# Mutating a minibinder against a LytR/AlgR family response regulator

A surface that mixes hydrocarbon with charge asks two things of a binder: it must cover the nonpolar side chains without stranding the charged ones away from water or a partner. The site studied here, on a LytR/AlgR family response regulator transcription factor from an unclassified Empedobacter, was such a surface, formed by a helix and neighbouring strand and loop residues. All structures and outcomes below were computed, and no affinity was measured.

Target sequence: MSFTLKCILIDDEILGLKYLKMLCEQMEDIEVVKAYVDPELFINEIENLDFDFCILDIEMPKINGLQIANLLKEKPFIFSTAYKEYAVDAFDLDATDYIQKPIKKERLQQAVDKVKKRLQNNFSTPNNFYN

Starting binder: PPGDTPITVEEFEAVVEENAELKRMLAELMTLPGRGEAAAFAEVRRKFMKLLAEKLREYRARMAQ

A model of the two together, with the target as the first chain:
Amino acid sequence: MSFTLKCILIDDEILGLKYLKMLCEQMEDIEVVKAYVDPELFINEIENLDFDFCILDIEMPKINGLQIANLLKEKPFIFSTAYKEYAVDAFDLDATDYIQKPIKKERLQQAVDKVKKRLQNNFSTPNNFYN
Amino acid sequence: PPGDTPITVEEFEAVVEENAELKRMLAELMTLPGRGEAAAFAEVRRKFMKLLAEKLREYRARMAQ
């Protein structure tokens, strides 16, 4: 029986969020637990959510994805963005992967595979992301 | 829709579910990026967001009663 990872999606642009959710639902190894347009609501609820990883849009008004990623140090996360210049910040925040929009299903599967490897190795094992 | 109140996921789903034209446009928007049709996507997105805003306003007015 396959193990399914529980995923949270955060993106303040509703159509982008729905598109990402649709891609995730086509994947057999992920269950989308909840999707957030409002990152403040996610932050207020995070301690009560049962999830394995999340996918974050790095550029959001008021609270950028870099600030949210800093709150998620214990959980793997994947950044998505329209802009390449955030790749250095992703290294500093220990993101598992970094995907440029528009997101393609194959690239998303590759990023999820990296999350699986990181979760399998998360006790005392160095992460896959370069520091 | 009120300019200072962002749409929620719950509102989006409710409004789209009750409007056949929004459903059809959403289905197009979900397929056009994979086909590389950026100009078509932008035009459908514009029409979709305009109609969505109109229907969201009507939805919120009903829920306020």

The binder had 65 residues and three helices. In the starting model, its Ile7 and Phe12 lay against target Ile14, while its Phe12, Leu29, Arg45, Phe48 and Met49 surrounded target Leu15. Binder Met30 and Pro33 met target Tyr19. Both chains had a Glu13: the binder's paired with target Lys18 and Lys21, and the target's with binder Arg45.

Each candidate was made from, and compared with, the best design so far, called the reference. All mutations were in the binder.

## L29T

Carrying L29T, the binder was predicted to attach less firmly than the reference. Leu29, in the second helix, had rested against target Leu15. Threonine kept no steady contact, and binder Phe12 also lost touch with Leu15. The shorter, more polar side chain probably left that leucine less well covered.

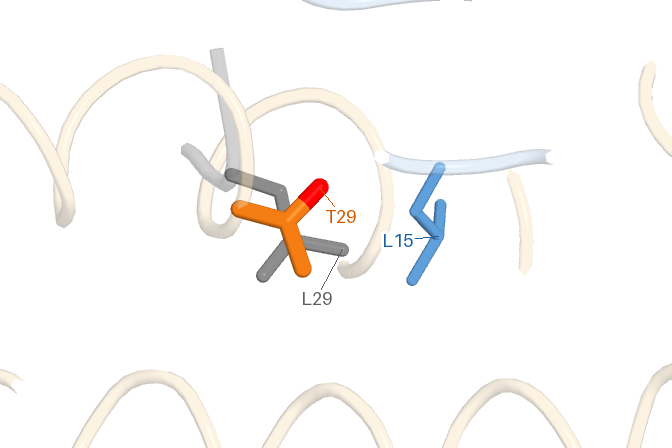
L29T beside target Leu15, with the old side chain in gray, the new one in orange and target residues in blue. These views use one predicted model apiece and draw its polar contacts as dashes; a bond that most other predictions lack is treated as absent in the text.

## R45H

If tested, R45H would be expected to come out behind the reference. In the third helix, histidine still touched target Leu15 but lost arginine's salt bridge to target Glu13. Being shorter and mostly uncharged, it was presumably a poor partner for the carboxylate.

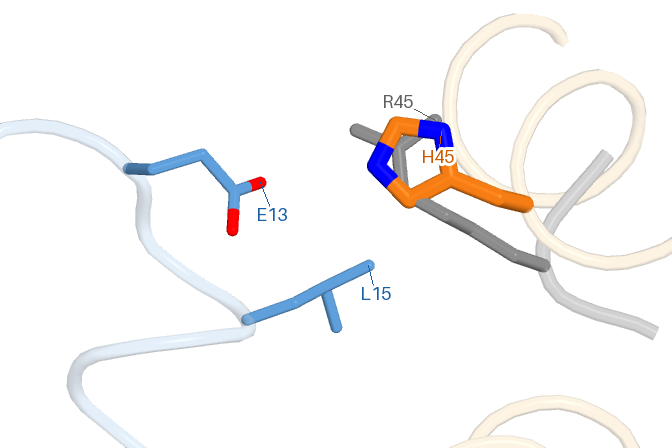
R45H with target Glu13 and Leu15.

## E13R and P33Q

For E13R with P33Q, the predicted outcome was a large loss of affinity. The model could not place the binder reliably. Arginine put a positive charge where the first helix had paired with target Lys18 and Lys21, making repulsion a plausible cause, although replacing Pro33 beside target Tyr19 may also have mattered.

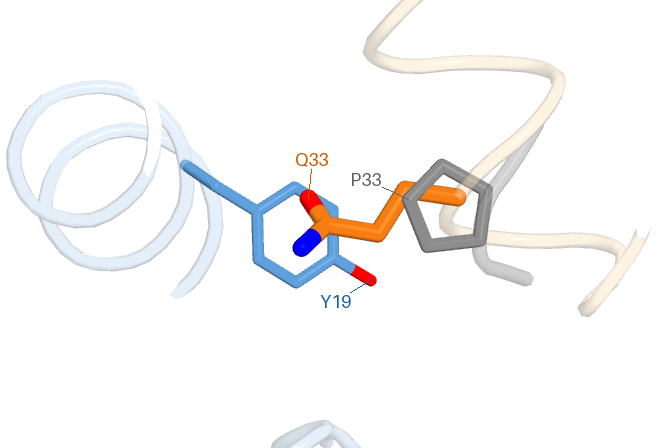
P33Q near target Tyr19, with the candidate superposed on the reference pose.

## F48Y

Carrying F48Y, the binder was predicted to bind about as well as the reference, which was retained. The ring still lay against target Leu15, suggesting room for a hydroxyl in this part of the third helix. Binder Ile7 lost contact with target Ile14, and binder Phe12 with target Leu15, at no evident net cost.

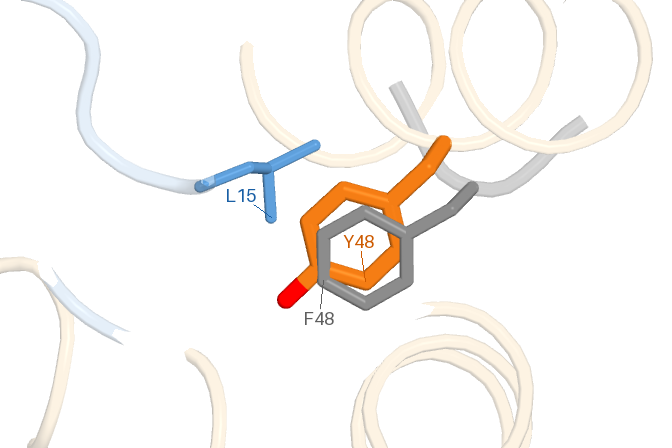
F48Y beside target Leu15.

## F12Y and R45K

The change to F12Y and R45K made the modelled hold on the target much looser. No dependable pose emerged. Tyrosine added a hydroxyl where Phe12 had met target Ile14, Leu15 and Lys18, while lysine kept the charge of Arg45 but not its broad hydrogen-bonding group. Either conservative substitution could have been responsible.

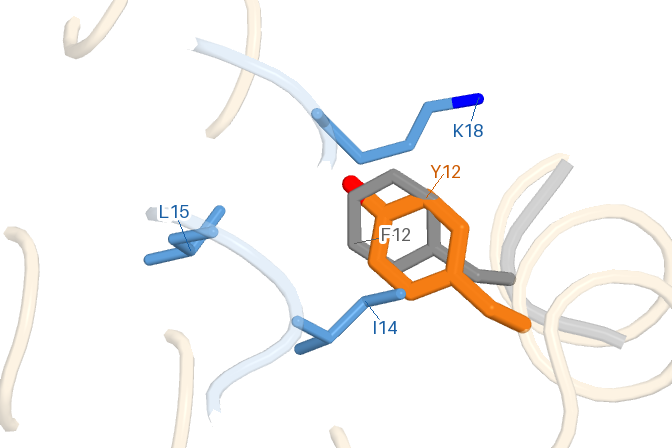
F12Y with target Ile14, Leu15 and Lys18.

## F48S and M49E

With F48S and M49E, the binder was expected to attach far less firmly, and its position became uncertain. Both original residues had covered target Leu15. A small alcohol and a carboxylate probably made poor neighbours for that hydrocarbon side chain, though their effects were not separated.

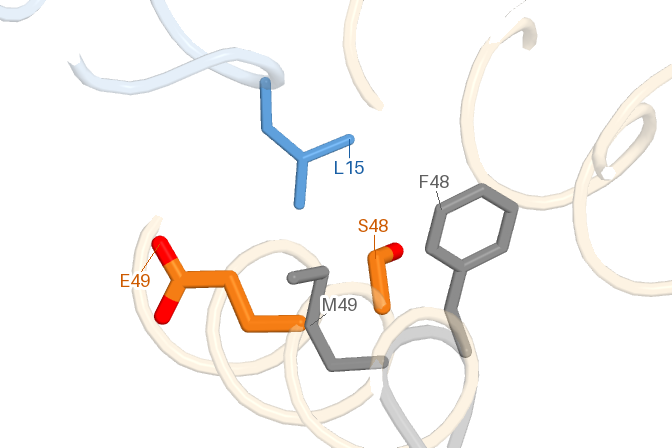
F48S and M49E around target Leu15.

## F12L

In a test, F12L would be expected to finish ahead of the reference, and it became the new reference. Leucine, in the first helix, kept the contacts with target Ile14 and Lys18 and gave up the one with Leu15. A smaller nonpolar side chain may have fitted more easily, but the contacts alone did not explain the gain.

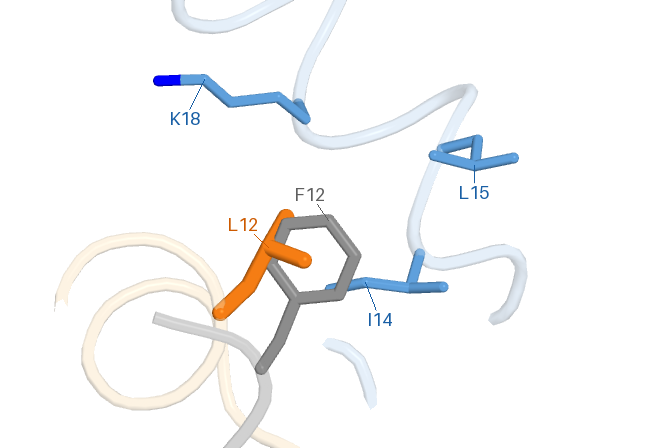
F12L with target Ile14, Leu15 and Lys18.

## E13H and R45E

The prediction for E13H with R45E was a large loss of affinity. No binding arrangement could be trusted. Histidine removed the binder's negative charge beside target Lys18 and Lys21, and Glu45 set one acid facing another, target Glu13. Disrupted charge pairing on both sides was a likely explanation.

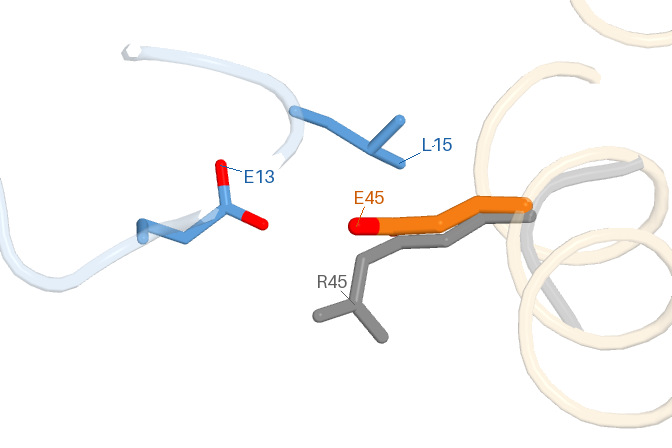
R45E near target Glu13 and Leu15, with the candidate superposed on the reference pose.

## V9N and E13K

Carrying V9N and E13K, the binder was predicted to bind much worse than the reference, with no well-defined pose. Val9, in the first helix, had touched target Leu17 and Lys21. Asparagine made that position polar, while Lys13 brought a like charge to the target's lysines. Both changes may have contributed.

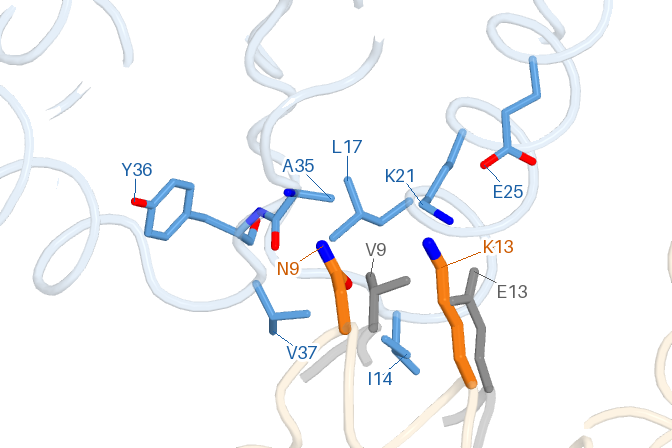
V9N and E13K near target Leu17, Lys21 and Ala35, with the candidate superposed on the reference pose.

## L29I and R45Q

Together, L29I and R45Q greatly loosened the predicted hold. The binder could not be docked with confidence. Isoleucine remained nonpolar but branched closer to the backbone, perhaps fitting less well against target Leu15, and glutamine had no charge to offer target Glu13. Their separate costs remained unknown.

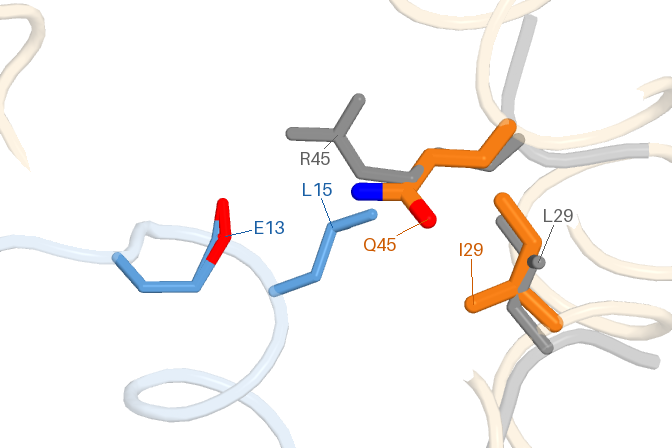
L29I and R45Q with target Glu13 and Leu15.

## L12M and L26K

Bearing L12M and L26K, the binder was predicted to attach far less firmly, and the model settled on no reliable complex. Methionine replaced the branched leucine against target Ile14 and Lys18. Leu26, in the second helix, had only grazed target Leu15 and Lys18, but a lysine there might have repelled Lys18 or disturbed the binder's own packing.

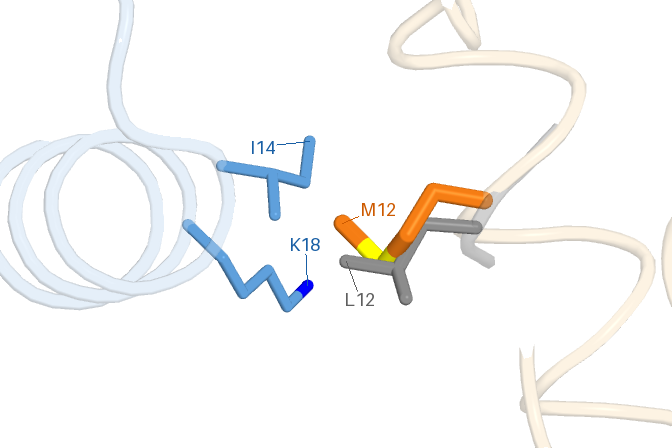
L12M near target Ile14 and Lys18, with the candidate superposed on the reference pose.

## P6Y and L12E

If tested, P6Y with L12E should, by prediction, fall behind the reference. In the binder's opening loop, Pro6 had just brushed target Val37, whereas tyrosine reached Asp12, Val37, Asp38 and Pro39. Glu12 kept leucine's contacts and added a salt bridge to target Lys18, and binder Pro33 regained target Tyr19.

However, binder Ile7 lost target Ile14, binder Val9 lost target Leu17, and binder Glu13 lost its bridge to target Lys21. The new contacts apparently did not make up for those displaced.

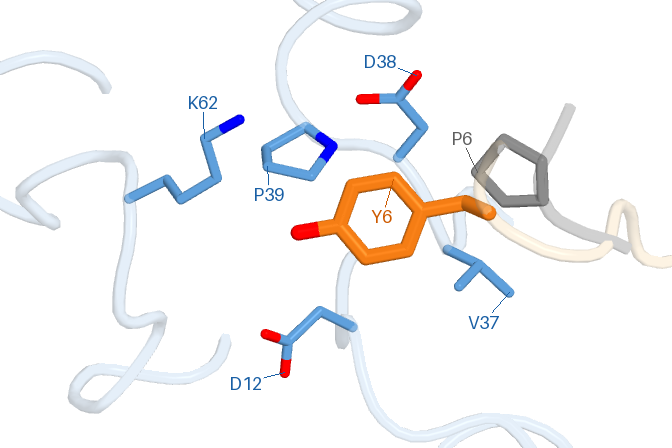
P6Y with target Asp12, Val37, Asp38 and Pro39.

## M49F

For M49F, the computed outcome was a loss of affinity. Phenylalanine touched target Ile14 and Leu15, just as methionine did in the reference, so the contacts offered no explanation. A rigid ring may have adapted less well than a flexible chain.

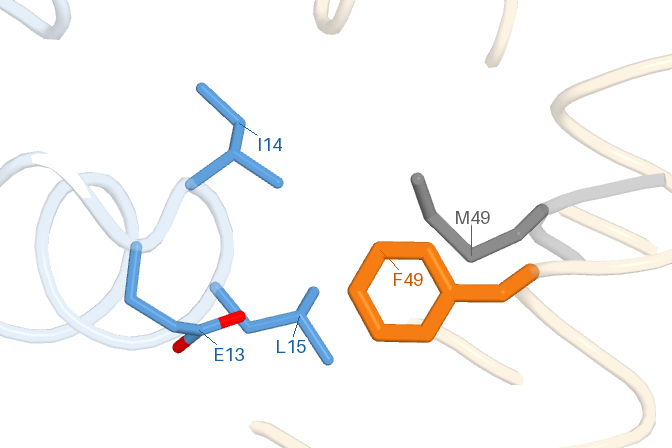
M49F with target Glu13, Ile14 and Leu15.

## P33R and A38P

Carrying P33R and A38P, the binder was predicted to bind better than the reference, and both mutations were carried forward. In that reference, Pro33 had only skimmed target Pro102. Arginine reached from the second helix to lie against target Tyr19 and form a salt bridge with target Glu13, which binder Arg45 relinquished. Binder Phe41 also came onto target Leu15.

Position 38, in the third helix, made no steady target contact before or after, though proline could have altered the local backbone. Arginine's combination of packing and charge was a plausible source of the gain, but neither mutation was tried alone.

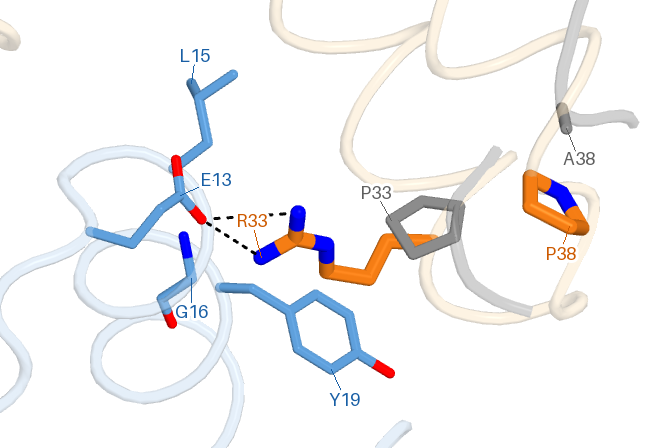
P33R and A38P with target Glu13, Leu15 and Tyr19.

## L12D

The change L12D left the modelled hold much looser. Leucine had lain against target Ile14 and Lys18, and with aspartate no credible pose remained. The short acid probably brought charge too close to Ile14 while offering little hydrocarbon. The longer glutamate had at least preserved those contacts, albeit in a different background.

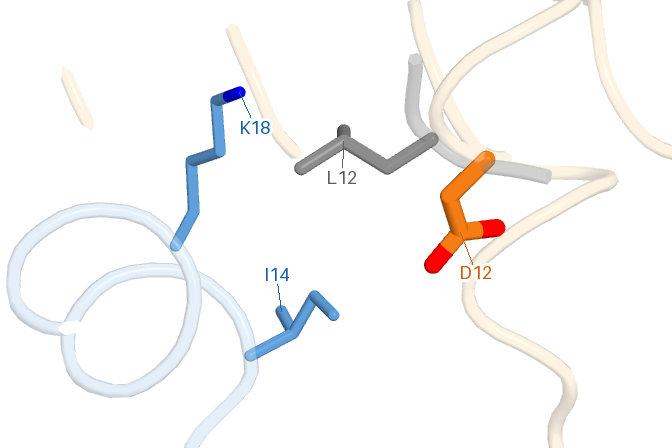
L12D near target Ile14 and Lys18, with the candidate superposed on the reference pose.

## M30W and F41V

Carrying M30W and F41V, the binder was expected to attach much less firmly, and its placement was unresolved. Met30 had stretched across target Lys18, Tyr19 and Met22, where tryptophan may have been too bulky. Valine, in the third helix, may equally have been too short to replace Phe41 against target Leu15.

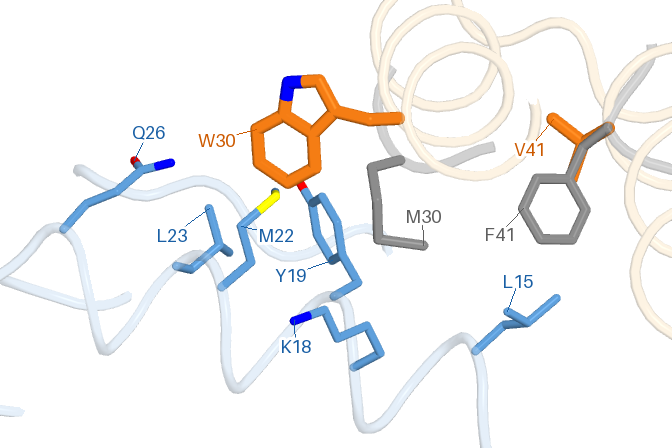
M30W and F41V near target Leu15, Lys18, Tyr19 and Met22, with the candidate superposed on the reference pose.

## I7S

Were I7S tested, it would be expected to trail far behind the reference. Ile7 had linked the opening loop to target Ile14, and serine gave no trustworthy pose. It was probably too small to keep that contact or reach another.

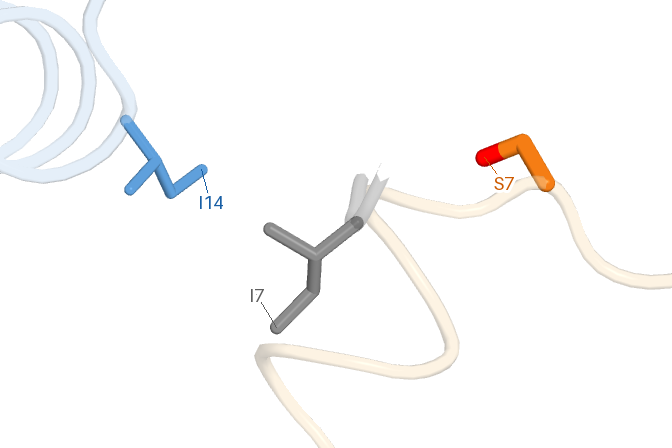
I7S near target Ile14, with the candidate superposed on the reference pose.

## G34Y and F41I

For G34Y with F41I, a large loss of affinity was predicted. Tyrosine, in the second helix, rested against target Tyr19, which glycine had scarcely reached, but Ile41 lost the contact with target Leu15. Uncovering Leu15 may have outweighed the added ring, although replacing glycine could itself have strained the backbone.

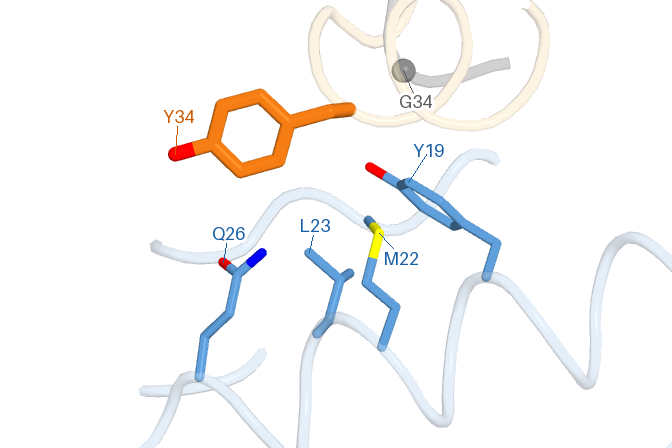
G34Y with target Tyr19, Met22, Leu23 and Gln26.

## I7R

With I7R, the binder was predicted to bind better than the reference, and the mutation was kept. Residue 7 left target Ile14, lay against target Asp38 and Leu41, and formed a salt bridge with Asp38. Its backbone also hydrogen-bonded to the backbone of target Val37 and Asp38.

Among neighbouring binder residues, Pro6 took over the contact with Ile14, Thr8 met target Tyr36 and Val9 gained target Lys18. Unlike serine, arginine seemed to have the length and charge to anchor the loop in a new position.

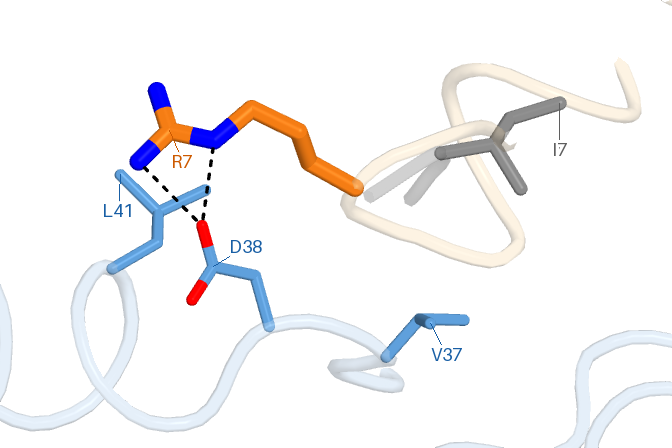
I7R with target Val37, Asp38 and Leu41, with the previous binder superposed on the new pose.

## The design carrying I7R, F12L, P33R and A38P

The best design overall combined these four mutations. It was predicted to bind far better than the starting binder, and its interface was modelled with confidence.

Final binder: PPGDTPRTVEELEAVVEENAELKRMLAELMTLRGRGEPAAFAEVRRKFMKLLAEKLREYRARMAQ

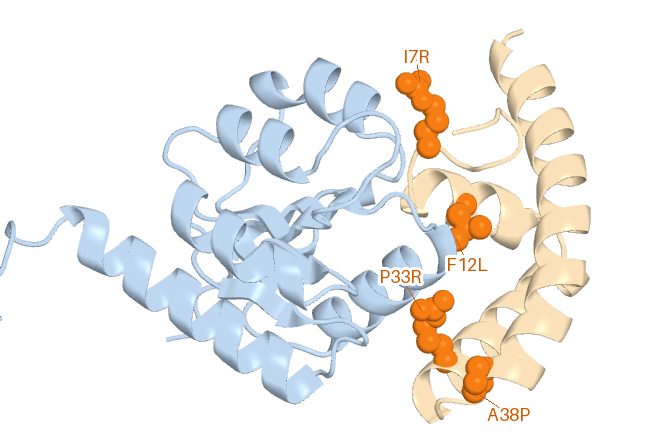
The final complex, with the target in pale blue, the binder in pale orange and side chains that differ from the start as orange spheres.

## What the target asked of a binder

The predictions favored a nonpolar enclosure for target Leu15, supplied by binder Leu29, Met30, Phe41, Phe48 and the hydrocarbon stem of Arg45. Binder Pro6, Leu12 and Met49 covered target Ile14, and Met30 also spanned target Lys18, Tyr19 and Met22. Fit appeared to matter more than bulk: leucine was preferred to phenylalanine at 12, as was methionine at 49, while 48 tolerated tyrosine.

Around this patch, the models favored complementary charges. Binder Glu13 paired with target Lys18 and Lys21, Glu10 with target Lys21, Arg33 with target Glu13, and Arg7 with target Asp38. Backbone hydrogen bonds from binder Arg7, Val9 and Glu10 to target Ala35, Val37 and Asp38 secured the edge of the site.

The predictions argued against short polar residues at binder positions 7, 12 and 29, phenylalanine at 49 and histidine at 45. Less certainly, since the evidence came from paired mutations, they disfavored losing the acid at 13, shrinking Phe41, placing tryptophan at 30, and putting serine and glutamate at 48 and 49. Added contacts did not ensure a predicted gain when others around target Ile14 or Leu15 were lost.